# Antibody substitutions against a bacterial OmpA-like domain

The target is a bacterial OmpA-like domain-containing protein.

Target sequence: MGGSSAPMGTMAAAHPTGPTGIRMASKPPTANLNVVFRSGSADLTPQAITVLNHLGEALTSNQLSSYHFKIVGHTDTTGNAATNLTLSEQRAEAVKNYLATKFNVPAAKLQATGAGESDLLVPTPPNTPELRNRRVEIVNLGQ

Starting antibody Fv, with heavy (HC) and light (LC) chains each numbered sequentially: VH: QVQLVQSGAEVRKPGASVKVSCKASGDTLIIYIFSWVRQAPGQGLEWMGGIESDNGATNYAQAFQGRVTITANESTSTAYMELSSLRSEDTAIYYCARFAPSFLADDYWGAGTLVTVSS VL: DIQMTQSPSTLSASIGDRVTITCRASEGVNKFLAWYQQKPGKAPKLLIYKISSLQSGAPSRFSGSGSGTDFTLTISSLQPDDFATYYCQQYYKYPWTFGGGTKLEIK

Predicted complex (target, then binder):
């Protein structure tokens, strides 16, 4: 599904302006960053590195350098929920660590958390491998 | 540049089996889905099944459940499709296709393998 | 299984025409909808993925639109090279499924 990095241009559409004519705050942009993982692993693949390099450049731009971001790891439904919660946290931490070390994104601007198997991109029964669910999501939290 | 190279044309009698291979080369992607799609003469495209490259998980269309087996060898970047209990209606071109789950613009198809089932 | 209904099955049009091909899914497919072009004797070629994303190398006269269950492929100005059969595909839930195809014939 498309080879582009997470779209930094997904900022919300124009909204009614306040008394000064300045547009009031809209919802910060969010995107599903499709950083793909091998089953049972939090190791960054070459595919993941390509996507993360684009993200790292965007996060250090003037446009986004003041923003805070939540990094949410996910798993498919294979294995048990406790193990998948841990794995999803490890995936989010791997992404956070890469951005912090490679692009010097301040760690204070990145919040890593795991959702385990509780927020599937593709709905599946339990114990179902699904490559598209083994992902990391980036959520803009604002300034 | 990614290339998907399929094995050559096959002729089989009804009741036999056929196994078609699809070898990917030309990039560093290690996590993707190989799909098998067939097209009978004058007909549309029919998805048969697919396999996740890293863990071997398969999914099959119901029409082929019990007759198709899809396997992969990650070290050689090769996928295989075996169709058993062949009938004349299985005469078709069999394509492999590779899809990147990250939805990169990597959508590659093999040139197809003609399988002819006749007495 | 998600059934994909494509229309029309055959379409005749002149060079320069705006052409529209439709695809309806039996249930929602999220954003996982693709369009393929297939010329006689050739493998299918991806034109559009994620409903509206143009594949690298595909001509800009092709566009995709739609949401939910209703999707459209548009060719803004038909060219001689566009003679082909076009397929939609959902790749949301297994089994993945194709529409029946639209054969585009140029007058």
């Amino acid at each position: 599904m498309g080879g582009s990095s997470a779209p930094m241009g997904t900022m919300a559409a124009a909204h009614p302006t306040g008394p000064t004519g300045i547009r009031m705050a809209s919802k910060p942009p969010t995107a599903n960053l499709n950083v793909v993982f091998r089953s049972g692993s939090a190791d960054l693949t070459p595919q993941a590195i390509t996507v993360l390099n684009h993200l790292g450049e965007a996060l250090t731009s003037n446009q986004l350098s003041s923003y805070h971001f939540k990094i949410v790891g996910h798993t498919d439904t294979t294995g048990n929920a406790a193990t998948n919660l841990t794995l999803s946290e490890q995936r989010a931490e791997a992404v956070k660590n890469y951005l912090a070390t490679k692009f010097n994104v301040p760690a204070a601007k990145l919040q890593a958390t795991g959702a385990g198997e509780s927020d599937l991109l593709v709905p599946t029964p339990p114990n179902t491998p699904e490559l598209r669910n083994r992902r990391v999501e980036i959520v803009n939290l604002g300034q | 540049q990614v290339q998907l190279v399929q094995s050559g044309a096959e002729v089989r009698k009804p009741g036999a089996s056929v196994k078609v291979s699809c070898k990917a080369s030309g990039d560093t992607l290690i996590i993707y889905i190989f799909s098998w799609v067939r097209q009978a003469p004058g007909q549309g495209l029919e998805w048969m099944g697919g396999i996740e490259s890293d863990n071997g998980a398969t999914n099959y269309a119901q029409a082929f459940q019990g007759r198709v087996t899809i396997t992969a060898n990650e070290s050689t970047s090769t996928a295989y499709m075996e169709l058993s209990s062949l009938r004349s209606e299985d005469t078709a071109i069999y394509y492999c296709a590779r899809f990147a789950p990250s939805f990169l613009a990597d959508d590659y198809w093999g040139a197809g393998t003609l399988v002819t089932v006749s007495s | 299984d998600i059934q994909m209904t494509q229309s029309p099955s055959t379409l005749s049009a002149s060079i320069g025409d705006r052409v529209t091909i439709t695809c309806r899914a039996s249930e929602g497919v999220n954003k996982f909808l693709a369009w393929y072009q297939q010329k006689p004797g050739k493998a299918p070629k991806l034109l559009i993925y994620k409903i509206s994303s143009l594949q690298s190398g595909a001509p800009s006269r092709f566009s995709g639109s739609g949401s939910g269950t209703d999707f459209t492929l548009t060719i803004s100005s038909l060219q001689p090279d566009d003679f082909a059969t076009y397929y939609c595909q959902q790749y949301y839930k297994y089994p993945w499924t194709f529409g029946g195809g639209t054969k585009l014939e140029i007058k």

All structures and binding outcomes here are computed predictions, not measurements.

## Heavy-chain loops near target Val36 and Gln47

Round 1 substitutes HC S102Q in CDR-H3, where the serine only grazes target Asn34 and Val36. With this substitution, the design likely ranks above the start in predicted binding. The binder repositions, and HC Gln102 hydrogen-bonds to target Gln47 and rests against Val51. The longer side chain probably gives better reach to this helix. The variant becomes the current lead.

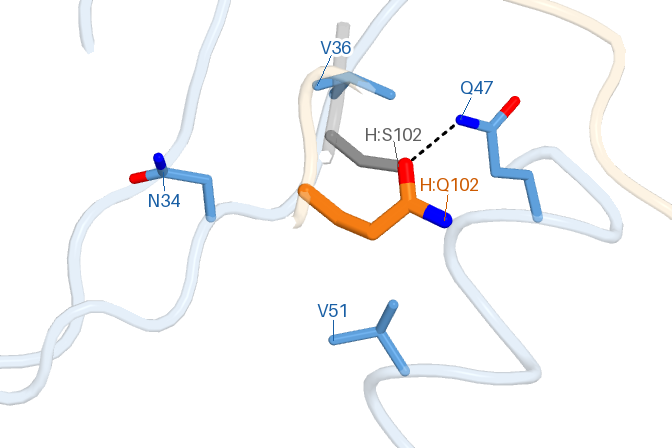
HC S102Q near target Asn34, Val36, Gln47 and Val51, with the old side chain gray, the new one orange and target residues blue. Only one of the repeated predictions is pictured each time, with dashes for its possible hydrogen bonds; the text follows the consensus of the predictions, so the two can differ.

Round 2 considers HC I31H in CDR-H1. The isoleucine lies against target Val36, Phe37, Arg38 and Leu131, and its backbone hydrogen-bonds to Gln47. The substitution tends to worsen modelled binding sharply. In an altered pose, histidine meets target Val36, Arg38 and Thr45, while target Gln47 loses its links to HC Leu29, His31 and Gln102. This largely hydrophobic patch seems poorly suited to a polar side chain.

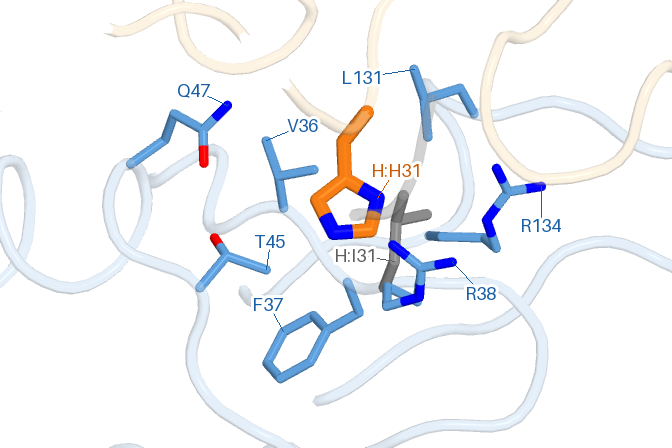
HC I31H among target Val36, Phe37, Arg38, Thr45, Gln47 and Leu131.

## Around target Pro129 to Arg134

Round 3 makes LC Y94I in CDR-L3, replacing a tyrosine that brushes target Glu130 and Arg132. Prediction: probably a far worse binder than the current lead. Isoleucine finds no stable contact, the binder moves, and the salt bridge from HC Asp54 switches from target Arg134 to Arg38. The tyrosine may help set the docking angle despite touching so little.

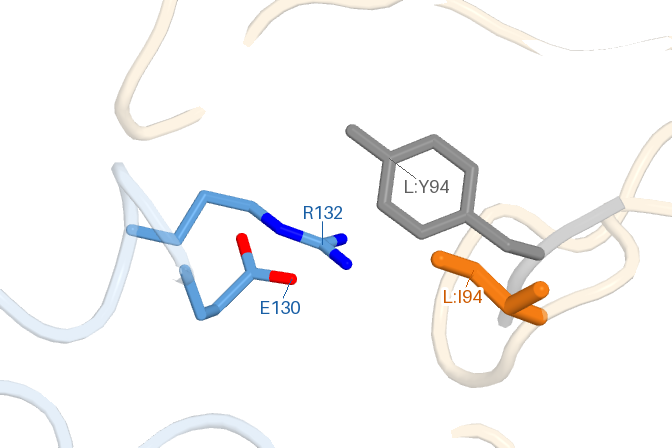
LC Y94I beside target Glu130 and Arg132.

Round 4 pairs HC N55H in CDR-H2 with HC F99E in CDR-H3. The asparagine skims target Ser39, Pro129 and Arg134, and the phenylalanine leans on target Arg132. What the pair does is greatly reduce predicted binding. Histidine settles against target Ser39 and Pro129, but glutamate holds no contact, and the rearranged interface loses hydrogen bonds to target Gln47. An opposite charge does not guarantee a salt bridge to arginine, though neither substitution can be blamed alone.

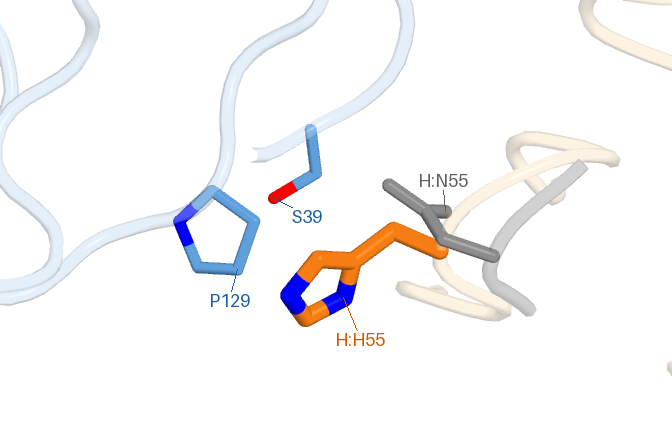
HC N55H near target Ser39 and Pro129, with the old binder overlaid on the new pose.

Round 5 changes only the phenylalanine against target Arg132, through HC F99V. With valine, the design is expected to rank below the current lead. The pose adjusts and this position loses its target contact. Valine is hydrophobic but probably too short to replace a ring lying against arginine.

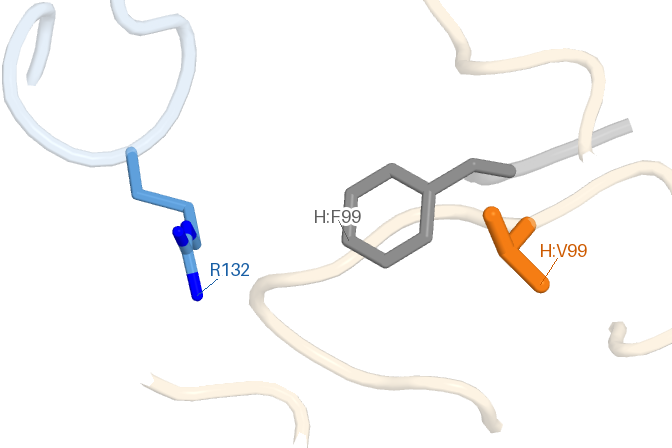
HC F99V beside target Arg132.

Round 6 considers HC E52S in CDR-H2. The glutamate forms a salt bridge with target Arg134, contacts Leu131 and hydrogen-bonds to its backbone, but also sits near the like-charged target Glu130. Serine tends to weaken computed binding. Only a faint contact with target Leu131 remains, so the lost interactions apparently outweigh any relief from repulsion.

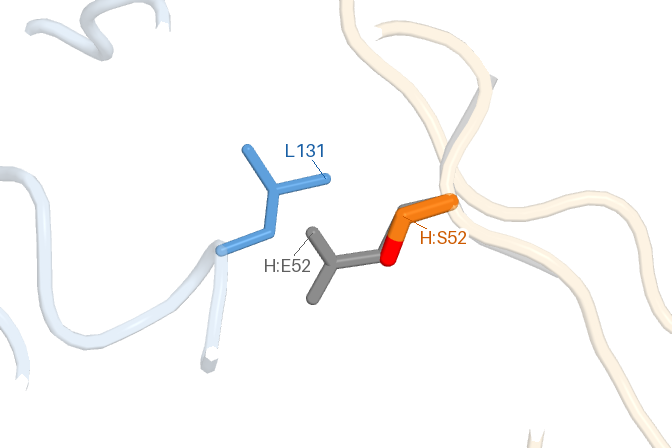
HC E52S near target Leu131, with the old binder superposed on the new pose.

## CDR-H1 and the aromatics near target Arg132

Round 7 makes HC Y32G, removing a CDR-H1 ring that scarcely reaches target Leu131. Prediction: probably a worse binder. Glycine is similarly marginal there, but as the binder moves, HC Leu29 and Ile30 lose contacts in the target's Thr45 to Gln47 stretch. Glycine may leave the loop too flexible to hold these neighbours in place.

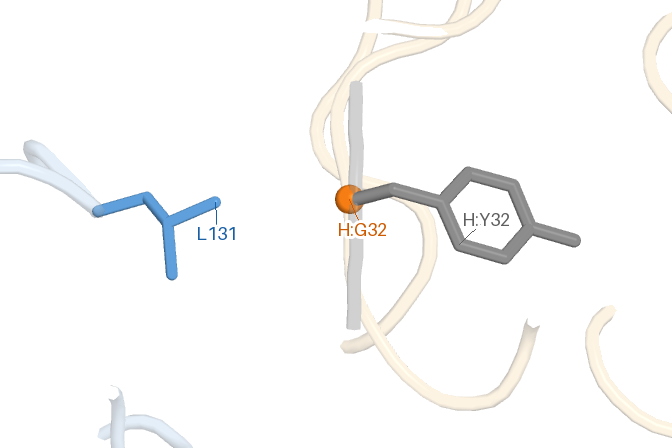
HC Y32G near target Leu131, with the old binder overlaid on the new pose.

Round 8 combines HC T28I and LC Y94F. The threonine lightly touches target Pro46 and Gln47, as the tyrosine does target Glu130 and Arg132. The combined effect is to reduce predicted binding. In a changed pose, isoleucine sits against target Pro46, while phenylalanine keeps the tyrosine's glancing contacts. Each substitution removes a hydroxyl, but the contacts neither explain the decline nor single out a cause.

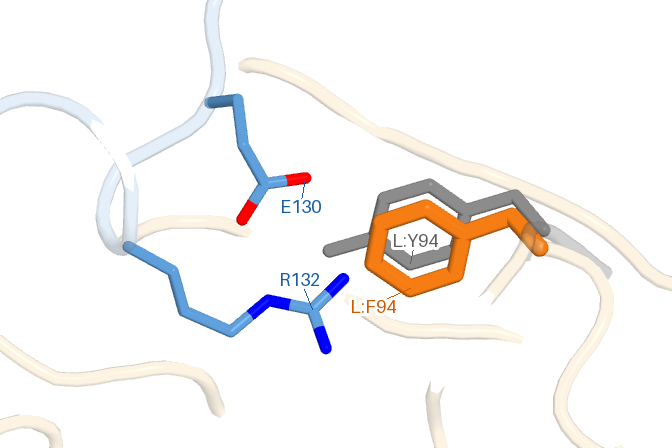
LC Y94F beside target Glu130 and Arg132.

Round 9 enlarges the ring resting on target Arg132, through HC F99W. With tryptophan, the design likely falls below the current lead in modelled binding. The arginine contact survives, and HC Gln102 gains packing against target Gln47, so the contacts offer no clear explanation. The larger ring may simply fit less comfortably.

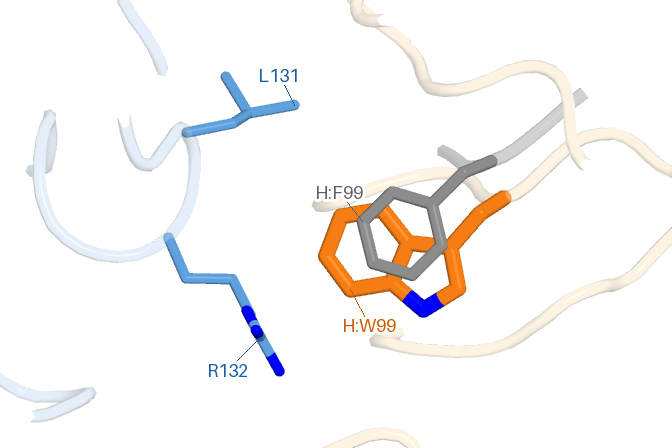
HC F99W with target Leu131 and Arg132.

Round 10 considers HC I31Q, replacing the isoleucine nestled among target Val36, Phe37, Arg38 and Leu131. It tends to worsen predicted binding severely. Glutamine retains that packing and hydrogen-bonds to the backbone of target Phe37, but the binder moves, and HC positions 30 and 31 lose their backbone bonds to target Gln47. As with histidine, a polar replacement seems to disturb how the loop sits.

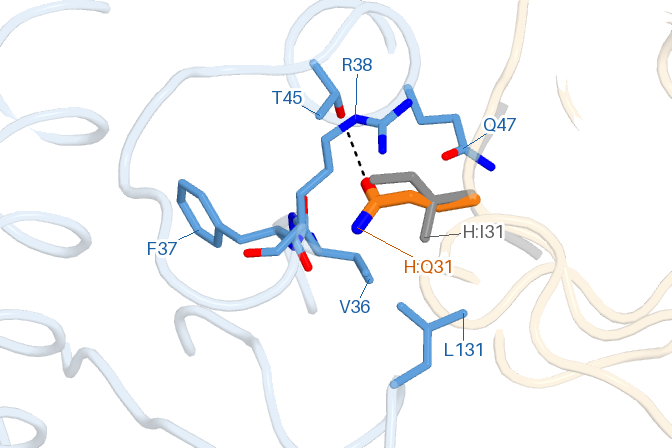
HC I31Q among target Val36, Phe37, Arg38, Gln47 and Leu131, with the old binder overlaid on the new pose.

Round 11 makes HC Y32V at the tyrosine on the fringe of target Leu131. Prediction: probably a better binder. Valine hardly reaches that leucine either, while HC Ile30 loses contact with target Thr45 and HC Ile31 with target Phe37. These changes do not explain the gain, although a compact, branched residue might support the loop better than tyrosine or glycine. HC Y32V joins HC S102Q in the current lead.

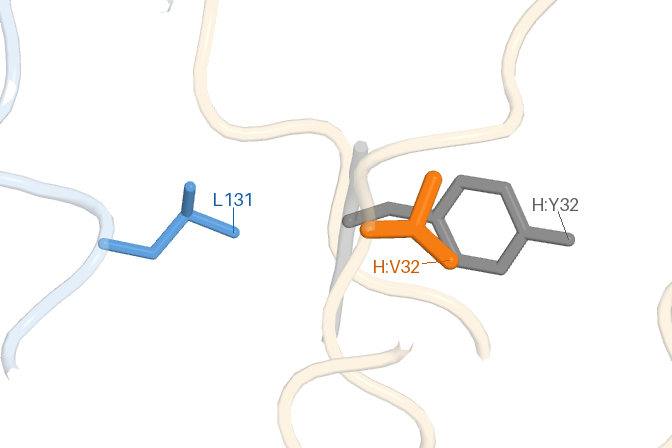
HC Y32V beside target Leu131.

## Heavy-chain contacts with target Leu131, Arg132 and Gln47

Round 12 couples HC E52D with the reversion HC Q102S. The glutamate engages target Glu130, Leu131 and Arg134, and the glutamine spans target Gln47 and Val51. What the pair does is cut predicted binding steeply. In the new pose, aspartate keeps the salt bridge but loses the bond to the backbone of target Leu131. Serine bonds to target Gln47 without reaching Val51. Shorter reach may matter at both sites, but their shares cannot be separated here.

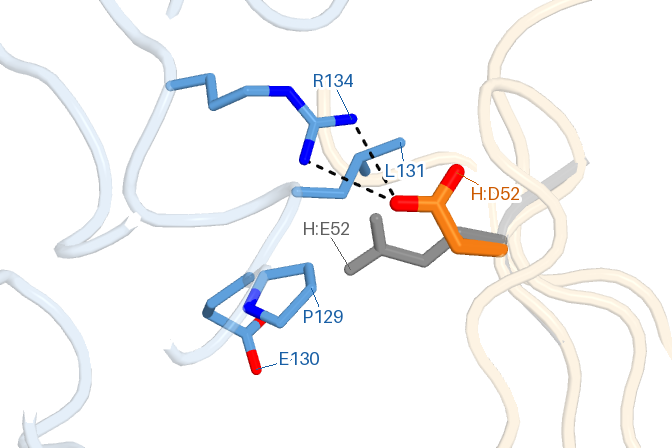
HC E52D among target Pro129, Glu130, Leu131 and Arg134.

Round 13 introduces HC F99N at the phenylalanine next to target Arg132. With asparagine, the design is expected to rank far below the current lead. The new residue has no lasting target contact, and HC Leu104 also leaves the arginine. A small polar group probably cannot maintain the nonpolar surface around that long side chain.

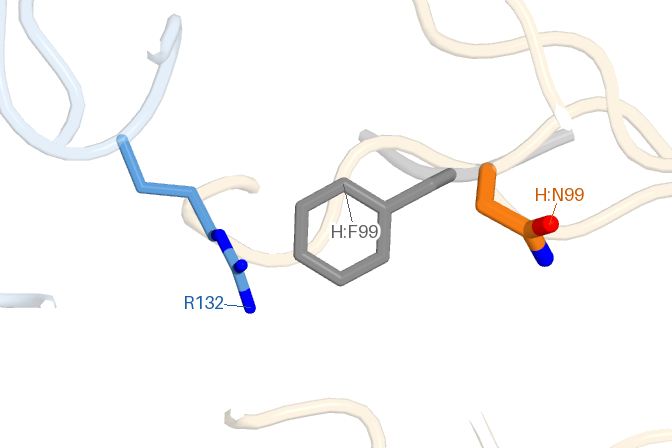
HC F99N beside target Arg132.

Round 14 considers HC P101F in CDR-H3, where proline fits against target Val36 and Leu131. The substitution tends to weaken modelled binding. Phenylalanine keeps those partners and adds target Asn34, Leu121 and Arg132, yet the binder reorients and HC Leu104 loses the arginine. Extra bulk or the loss of proline's rigidity may cost more than the added contacts return.

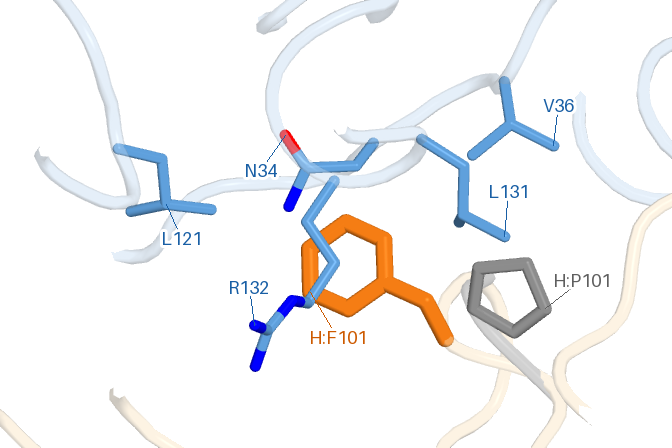
HC P101F among target Asn34, Val36, Leu121, Leu131 and Arg132, with the old binder superposed on the new pose.

Round 15 makes HC L29G, removing a CDR-H1 side chain that lies against target Gln47. Prediction: probably a much worse binder. The pose changes, glycine merely skims target Arg38 and Pro46, and HC Ile30 trades its backbone bond to target Gln47 for simple packing. The leucine likely braces the loop as well as touching the target.

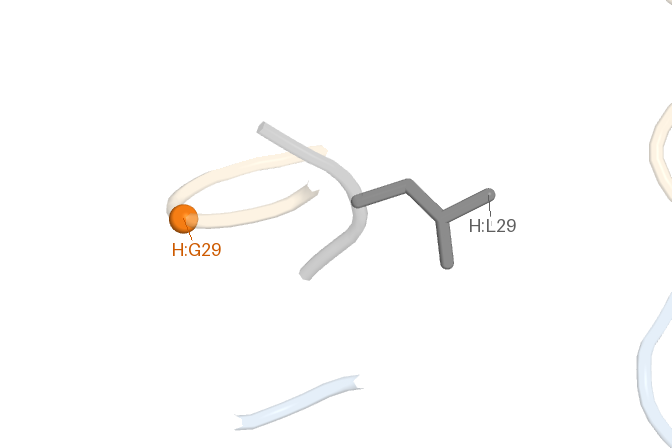
HC L29G, with the old binder overlaid on the new pose and no target residue close enough to draw.

## CDR-L1 and target Leu121

Round 16 combines LC K31Y and LC F32L. The lysine has no consistent target partner, while the phenylalanine covers target Leu121 and Val122. What the pair does is boost predicted binding. Tyrosine takes over the contact with target Leu121, and leucine only brushes target Val122 and Arg132. Elsewhere, HC Gln102 gains a backbone-to-backbone hydrogen bond with target Asn34, and HC Phe103 meets target Leu33.

Moving the aromatic ring along CDR-L1 may let CDR-H3 settle more closely, though neither substitution is tested alone. Both enter the current lead.

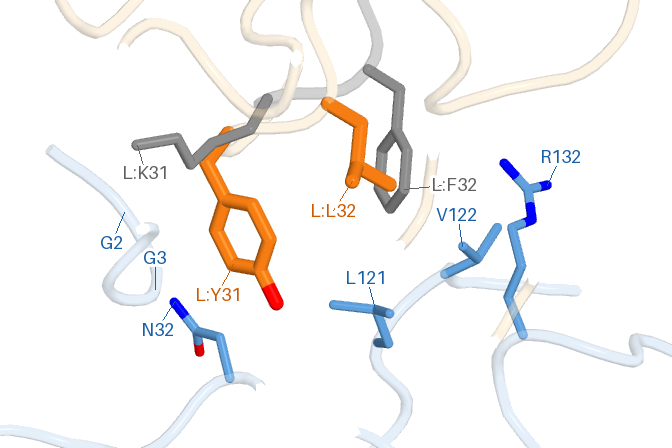
LC K31Y and LC F32L near target Asn32, Leu121, Val122 and Arg132.

Round 17 introduces LC N30I, where asparagine just reaches target Leu121. With isoleucine, the design likely ranks alongside the current lead in predicted binding. The pose adjusts, isoleucine sits against that leucine, and the backbone of HC Pro101 hydrogen-bonds to target Asn34. These additions bring no evident net benefit, and the substitution is not kept.

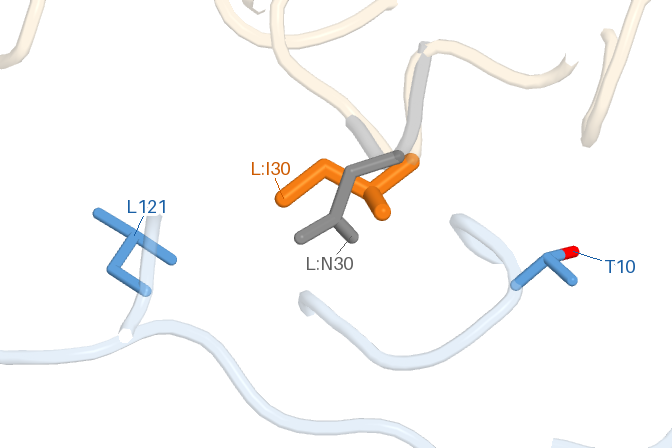
LC N30I near target Thr10 and Leu121, with the old binder overlaid on the new pose.

## The whole interface

The best design carries HC Y32V, HC S102Q, LC K31Y and LC F32L. It is predicted to bind far better than the start, with a confidently modelled interface.

Final sequence: VH: QVQLVQSGAEVRKPGASVKVSCKASGDTLIIVIFSWVRQAPGQGLEWMGGIESDNGATNYAQAFQGRVTITANESTSTAYMELSSLRSEDTAIYYCARFAPQFLADDYWGAGTLVTVSS VL: DIQMTQSPSTLSASIGDRVTITCRASEGVNYLLAWYQQKPGKAPKLLIYKISSLQSGAPSRFSGSGSGTDFTLTISSLQPDDFATYYCQQYYKYPWTFGGGTKLEIK

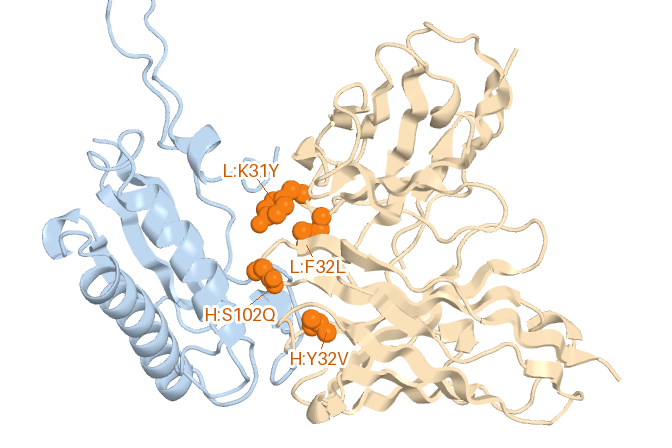
The final complex, with the target pale blue, the binder pale orange and side chains that differ from the start as orange spheres.

Around target Gln47, the predictions favor aliphatic HC Leu29 and Ile31, with the CDR-H1 backbone placed for hydrogen bonding. They prefer valine to tyrosine or glycine at HC position 32, and a glutamine at HC position 102 that reaches both target Gln47 and Val51.

Around target Leu131 to Arg134, they favor HC Glu52 for its charge and reach, compact HC Pro101, and phenylalanine over every replacement tried at HC position 99. LC Tyr94 appears worth keeping despite its slight contact. Near target Leu121, they favor aromatic LC Tyr31 together with LC Leu32. The final model also holds untested contacts, including salt bridges from HC Asp54 to target Arg134 and HC Glu74 to target Arg38, and backbone bonds from LC Tyr91 and Tyr92 to target Arg132.

The predictions disfavor glycine at HC positions 29 and 32, polar residues at HC positions 31 and 99, a shortened HC Glu52, and extra bulk at HC positions 99 and 101. Added contacts alone are a poor guide to predicted binding, especially when existing ones are displaced.